User: How does this 89-residue minibinder sit on its target, an antibiotic biosynthesis monooxygenase from a Chloroflexota bacterium?

Target: MVCLIFRAKAKPGKEDEAVKAMTKMAETVQAQEPGALAYVLHRLQEDPSTIVLYEQYADDAAFQGHTGTSHMGEMRSAFADLFDTTQVKVERLEHVAGFTRGEPS

Starting binder: SVEEIIKKVEKKAKEIKKIKKKAKKSKKISKKRKKAFLEFLNYFESVLKRLKKALKKGDKKEAKRLMEQAESLEYALSPSSGIDDKAVQ

The predicted pose of the binder on its target:
């Protein structure tokens, strides 16, 4: 299992466009990557220009597959235009315990 | 060792220079996105230069901070269509 937190700050004036692009990315990952077990997009409440993304992949092969997708390539080609690349942070996580539930029914 | 880490940093800096050359010649990226991407690569190079300096100086705290930053930038740079995947690893 590969778990990570991805943080990035949108450029001034690009906040809505950046969130829209990341939302589309999350929808595409959900639809096309069965090995992506979580891809959960957040904005910080204290600084809504900052996104925080929790990612979880079944194994290293699923993670490597994710990095090689065409939709990941498209996101990367837009990334430097939407985000302040000086404030990108990736933290690798060790999974210890926990769950996510689906939508309440 | 410190020497091994410095060699890896130098190798990565050379890879980024190759990526910059390919990006400048690319017809797959709009002029606006190309500019933003080259600025990102210039920043990444500056982080690597500072990391190399911190390693040679023995500044362990600064070197650790810059290594984490370089790893995050490498993640954001990993493969895109039209750019050589091996050059970002």
């Amino acid at each position: 299992m590969v778990c990570l937190i991805f943080r990035a700050k949108a450029k001034p004036g690009k906040e809505d466009e950046a969130v829209k692009a990341m939302t589309k990315m999350a929808e595409t990952v959900q639809a096309q990557e069965p090995g992506a077990l979580a891809y959960v997009l957040h904005r910080l409440q204290e600084d809504p220009s900052t996104i925080v993304l929790y990612e979880q992949y079944a194994d290293d092969a699923a993670f490597q597959g994710h990095t090689g997708t065409s939709h990941m390539g498209e996101m990367r080609s837009a990334f430097a235009d939407l985000f302040d690349t000086t404030q990108v942070k990736v933290e690798r996580l060790e999974h210890v315990a926990g769950f996510t539930r689906g939508e309440p029914s | 060792s410190v020497e091994e880490i410095i060699k890896k940093v130098e190798k990565k800096a050379k890879e980024i220079k190759k990526i910059k050359k390919k990006a400048k010649k690319s017809k797959k990226i709009s002029k606006k996105r190309k500019k933003a991407f080259l600025e990102f690569l210039n920043y990444f190079e500056s982080v690597l230069k500072r990391l190399k300096k911190a390693l040679k100086k023995g500044d362990k705290k600064e070197a650790k901070r810059l290594m984490e930053q370089a790893e995050s930038l490498e993640y954001a740079l990993s493969p895109s269509s039209g750019i050589d995947d091996k050059a970002v690893q």

Advisor: Its second helix lays R33, A36, F40 and Y43 along target A78, A80, D81, T85 and T86. From its third helix, S72 meets the target strand around V90 and Y75 reaches target F63, while the following loop rests on target R76. All structures and binding outcomes here come from computation, not measurement.

User: What does Y75W/S78D do to the binder?

Advisor: Y75 touches target L4, F63 and V90, and the S78 backbone hydrogen-bonds to target R76. Computed binding is about the same, so the starting design remains the current lead. W75 trades target L4 for R92, and D78 only grazes target R76. Another aromatic ring seems tolerable in this pose.

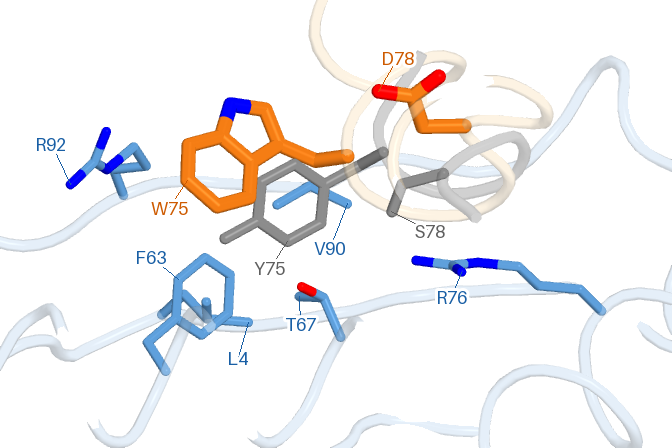
Y75W/S78D near target F63, R76 and V90, with old side chains gray, new ones orange and target residues blue. In every panel, a dashed line is a polar contact in that particular model; the text follows the consensus of the predictions, so the two can differ.

User: And A76V/I83S?

Advisor: A76, in the third helix, brushes target R76, F79 and V88; loop residue I83 has no lasting contact. Computed binding goes up, making this mutant the current lead. The pose shifts and V76 settles against target F79 and V88, while S83 stays free. Valine plausibly fills a hydrophobic gap, though neither mutation is tested alone.

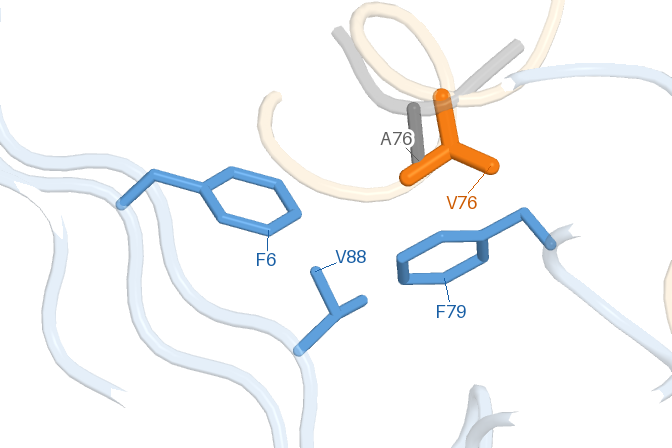
A76V beside target F6, F79 and V88.

User: What about A36F/K86Q?

Advisor: A36 lies against target A80 and D81, and loop residue K86 has no steady partner. The pair is computed to be unfavorable and is dropped. The mutant cannot be placed reliably, perhaps because a ring is too bulky where a methyl group fits.

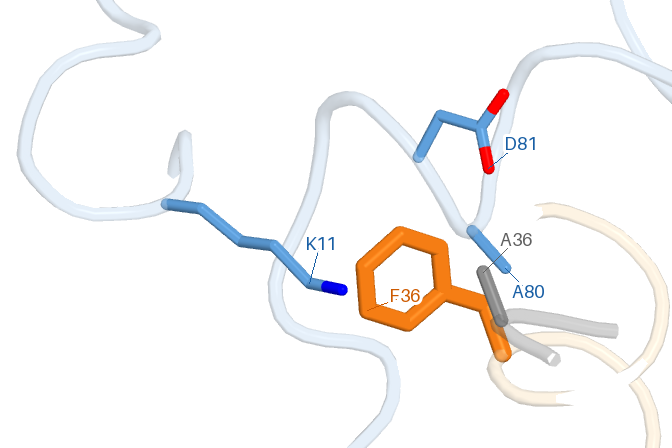
A36F with target K11, A80 and D81.

User: How does A36V/A87K fare?

Advisor: It replaces the same alanine on target A80 and D81, plus A87, an unengaged loop residue. Computed binding goes down, so the current lead stays. No dependable pose emerges; even valine may crowd this spot, although K87 could contribute.

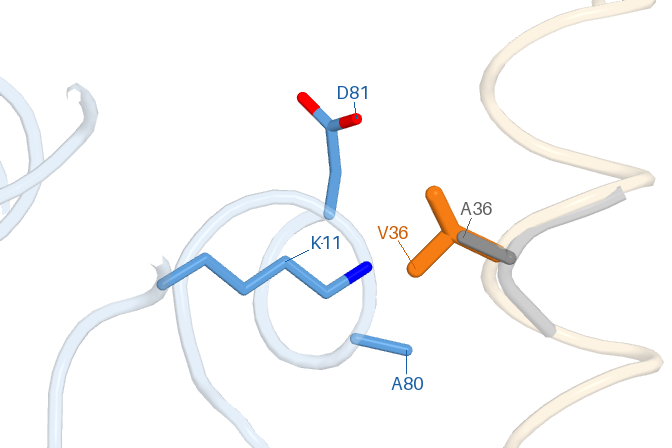
A36V laid onto the current lead's pose, by target K11, A80 and D81.

User: What happens with R33L/Y75M?

Advisor: R33 hydrogen-bonds to target S77 and touches A78, while Y75 now meets target F6, F63 and V90. Computed binding holds level, and neither mutation is kept. L33 retains target A78 but cannot make the side-chain hydrogen bond, M75 touches target V90 and R92, and binder S72 loses target V88. The lost contacts apparently matter little here, or are offset.

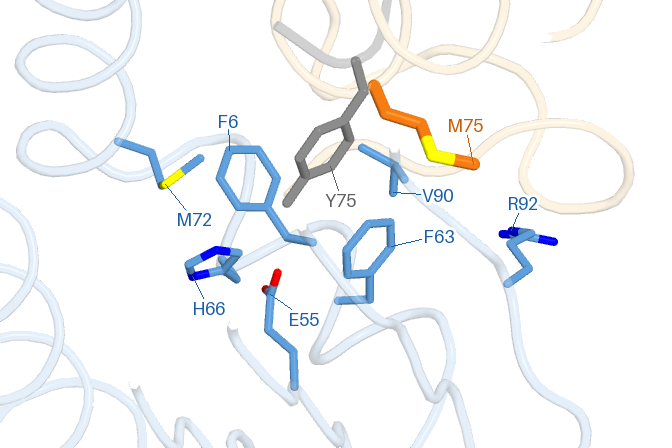
Y75M among target F6, F63, V90 and R92.

User: And S72G/P79A?

Advisor: S72 touches target V88 and K89 and hydrogen-bonds to the V90 backbone; loop residue P79 rests on target T67 and R76. There is no real change in computed binding, so the current lead stands. In a shifted pose, G72 hardly reaches the strand and A79 meets target M72. Binder Y75 gains a hydrogen bond to target E55 as binder R33 loses its own, so gains may cancel losses.

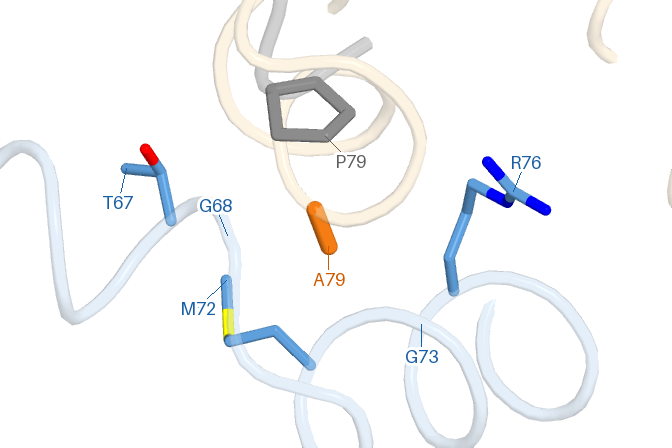
P79A near target T67, M72 and R76.

User: What does S72M/L77D do?

Advisor: S72 sits on that target strand, and L77, in the same helix, skims target R76. This mutant is computed to be unfavorable and is set aside. Its placement is uncertain, so I can only suggest that methionine crowds the strand or aspartate weakens the helix.

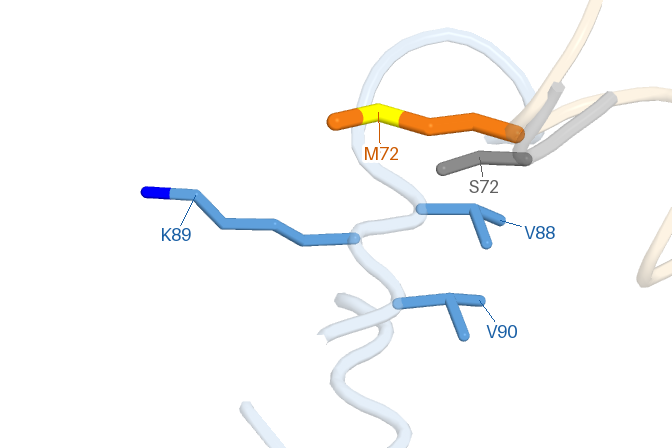
S72M against target V88, K89 and V90.

User: How about P79I/Q89E?

Advisor: P79 contacts target T67 and R76, while the binder's terminal Q89 has no stable contact. Computed binding is essentially unchanged, as is the current lead. The binder shifts, I79 meets target M72 and R76, and E89 stays free. Binder Y75 again bonds to target E55, which evidently does not guarantee a gain.

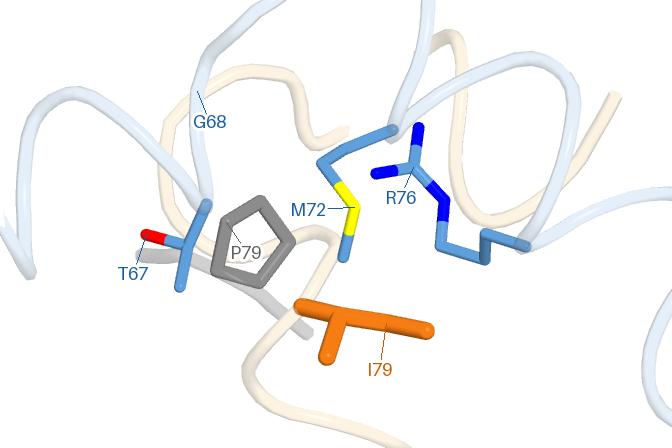
P79I with target T67, M72 and R76.

User: And Q69K/P79L?

Advisor: Q69, in the third helix, grazes target T85, T86 and V88; P79 leans on target T67 and R76. The pair is computed to be about neutral and is not kept. K69 brushes target T86, and in a shifted pose L79 touches target M72 and forms a backbone hydrogen bond with target G73. Position 79 seems to accept various nonpolar side chains.

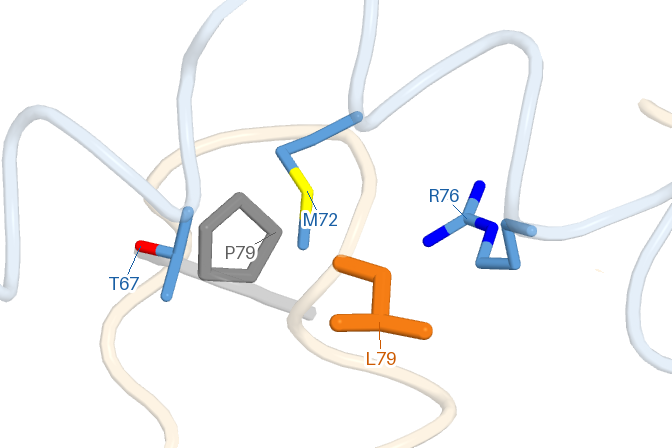
P79L near target T67, M72 and R76, with the old binder laid onto the new pose.

User: What comes of F40M/L77A?

Advisor: F40 rests on target T85, and L77 just reaches target R76. Computed binding goes up sharply, and this becomes the current lead. M40 spans target A80 and T85, while A77 remains marginal. The pose shifts, with binder Y75 now hydrogen-bonding to target E55 and H66. Flexible methionine and small alanine may together let the helices seat better, but their shares cannot be separated.

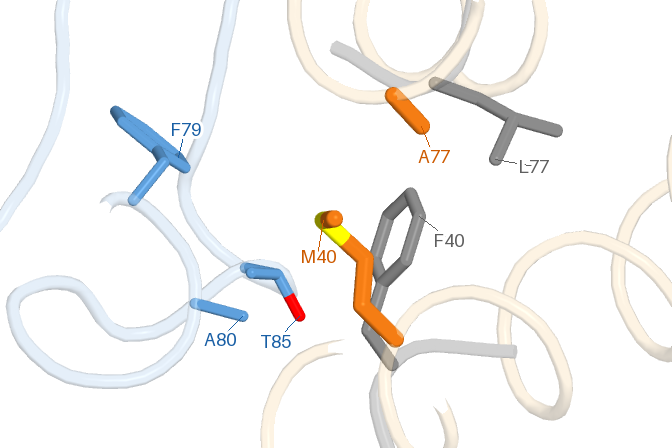
F40M/L77A with target F79, A80 and T85.

User: What about A36S/Y75F?

Advisor: A36 touches target A80 and D81. Besides its two hydrogen bonds, the Y75 side chain contacts target F6, F63, T67, M72 and V90. Computed binding goes down, and the mutant is discarded. S36 keeps its neighbors, but F75 loses both bonds and its ring touches only target F63 and V90. The missing hydroxyl is the likely cost, though serine may add to it.

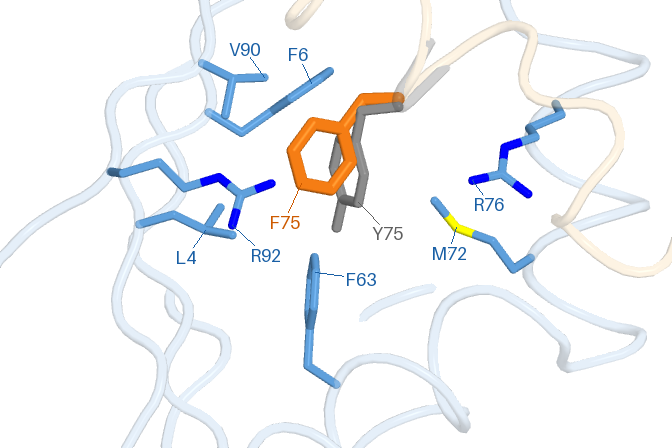
Y75F among target F6, F63, M72 and V90.

User: And F37W/Y75N?

Advisor: F37, in the second helix, lightly touches target R76 and A80; Y75 fills the pocket around target F6, E55 and F63. The combination is computed to be strongly unfavorable, so the current lead holds. No trustworthy pose results. Asparagine is probably too short and polar to replace the ring, and tryptophan may add crowding.

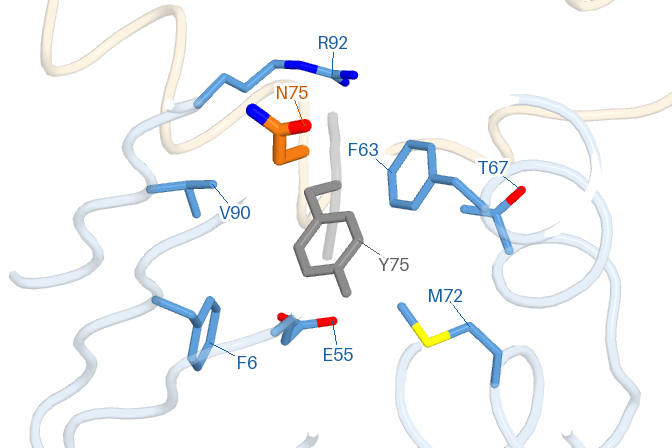
Y75N with target F6, E55, F63 and V90.

User: How does I19L/S72A do?

Advisor: I19, in the first helix, has no steady target contact. S72 lies along target V88, K89 and V90, bonding to the V90 backbone. Computed binding goes up, and both mutations carry forward. A72 keeps all three neighbors without the hydrogen bond. The contacts do not explain the gain; both new residues favor helices, which might help.

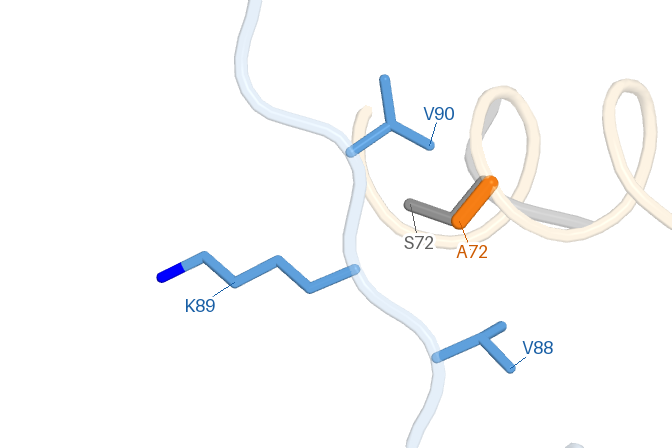
S72A beside target V88, K89 and V90.

User: What does A36E/Q69F give?

Advisor: A36 still sits on target A80 and D81, and Q69 skims target T85, T86 and V88. The result is computed to be unfavorable, so neither is adopted. E36 forms a salt bridge with target K11 but lies close to the target's negative D81, while F69 contacts target T86 and V88. Repulsion or crowding may outweigh the added contacts.

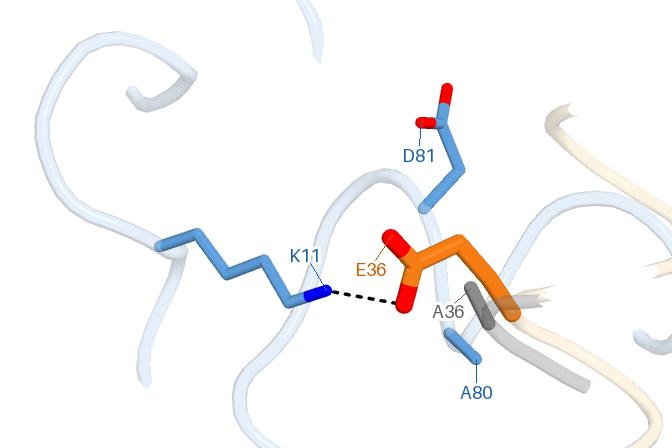
A36E near target K11, A80 and D81.

User: And I29L/S78G?

Advisor: Both are loop residues with faint contacts, I29 to target S77 and S78 to target R76. Computed binding goes up, and the mutant takes over as the current lead. L29 rests against target S77, while G78 stays peripheral. Binder K28 gains a salt bridge to target E74, and binder S80 gains hydrogen bonds to target R76 and the T67 backbone. Glycine may let its loop settle closer, though leucine could matter as much.

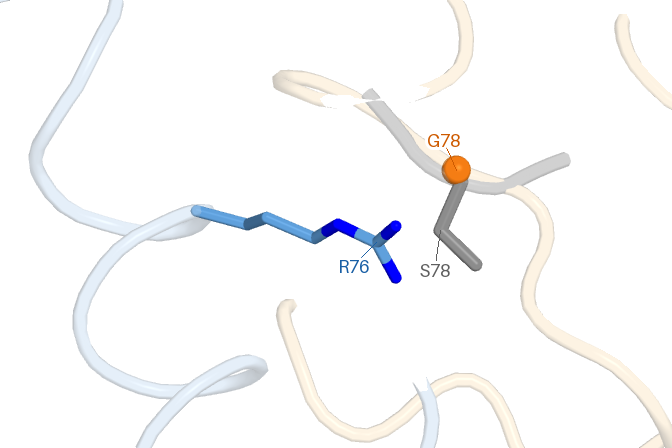
S78G beside target R76.

User: What about S80W/K86H?

Advisor: S80 makes those bonds to target T67 and R76, and K86 now bonds to the target G68 backbone and touches target S70. Computed binding goes down, leaving the current lead in place. Neither new residue holds a steady contact, binder A87 leaves target R76 and S77, and binder K28 loses its salt bridge. The rings probably cannot reproduce the loop's polar contacts.

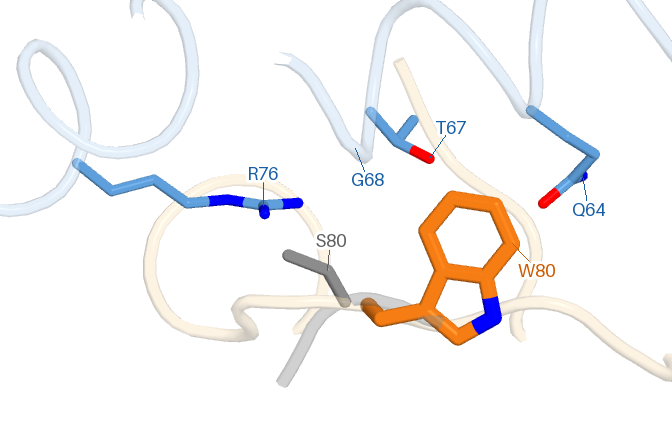
S80W near target T67, G68 and R76.

User: Which design comes out best overall?

Advisor: It is I19L/I29L/F40M/S72A/A76V/L77A/S78G/I83S, with computed binding far above the start and a confidently predicted interface.

Its sequence is: SVEEIIKKVEKKAKEIKKLKKKAKKSKKLSKKRKKAFLEMLNYFESVLKRLKKALKKGDKKEAKRLMEQAEALEYVAGPSSGSDDKAVQ

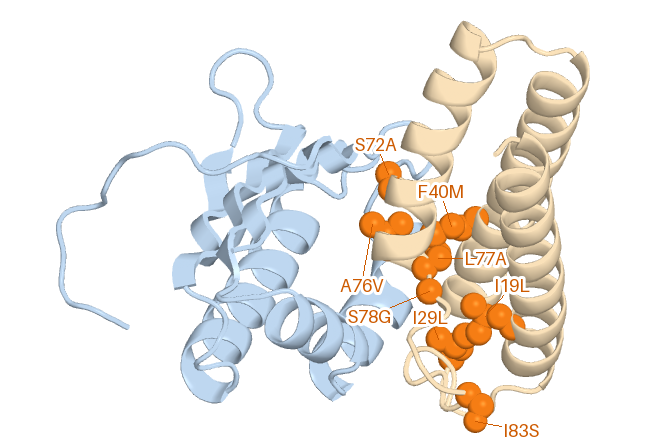
The final complex, with the target pale blue, the binder pale orange and mutated side chains as orange spheres.

User: What does this target want from a binder?

Advisor: The predictions favor tyrosine at binder position 75, its ring among target F6, F63 and V90 and its hydroxyl reaching target E55 and H66. Nearby, they favor valine at 76 against target F6 and F79, and alanine at 72 on the target strand. The second helix does best with alanine at 36 and methionine at 40 over target A80, the latter paired with alanine at 77 in the third helix. In the loops, leucine at 29 and glycine at 78 are favored together, with polar K28, S80 and K86 securing the edges.

They disfavor the mutants that enlarge binder A36, combine methionine at 72 with aspartate at 77, put rings at 80 and 86, or replace Y75 once its hydrogen bonds have formed. Changing binder P79 offers little. Since every mutation comes paired with another, these single-position preferences remain inferences.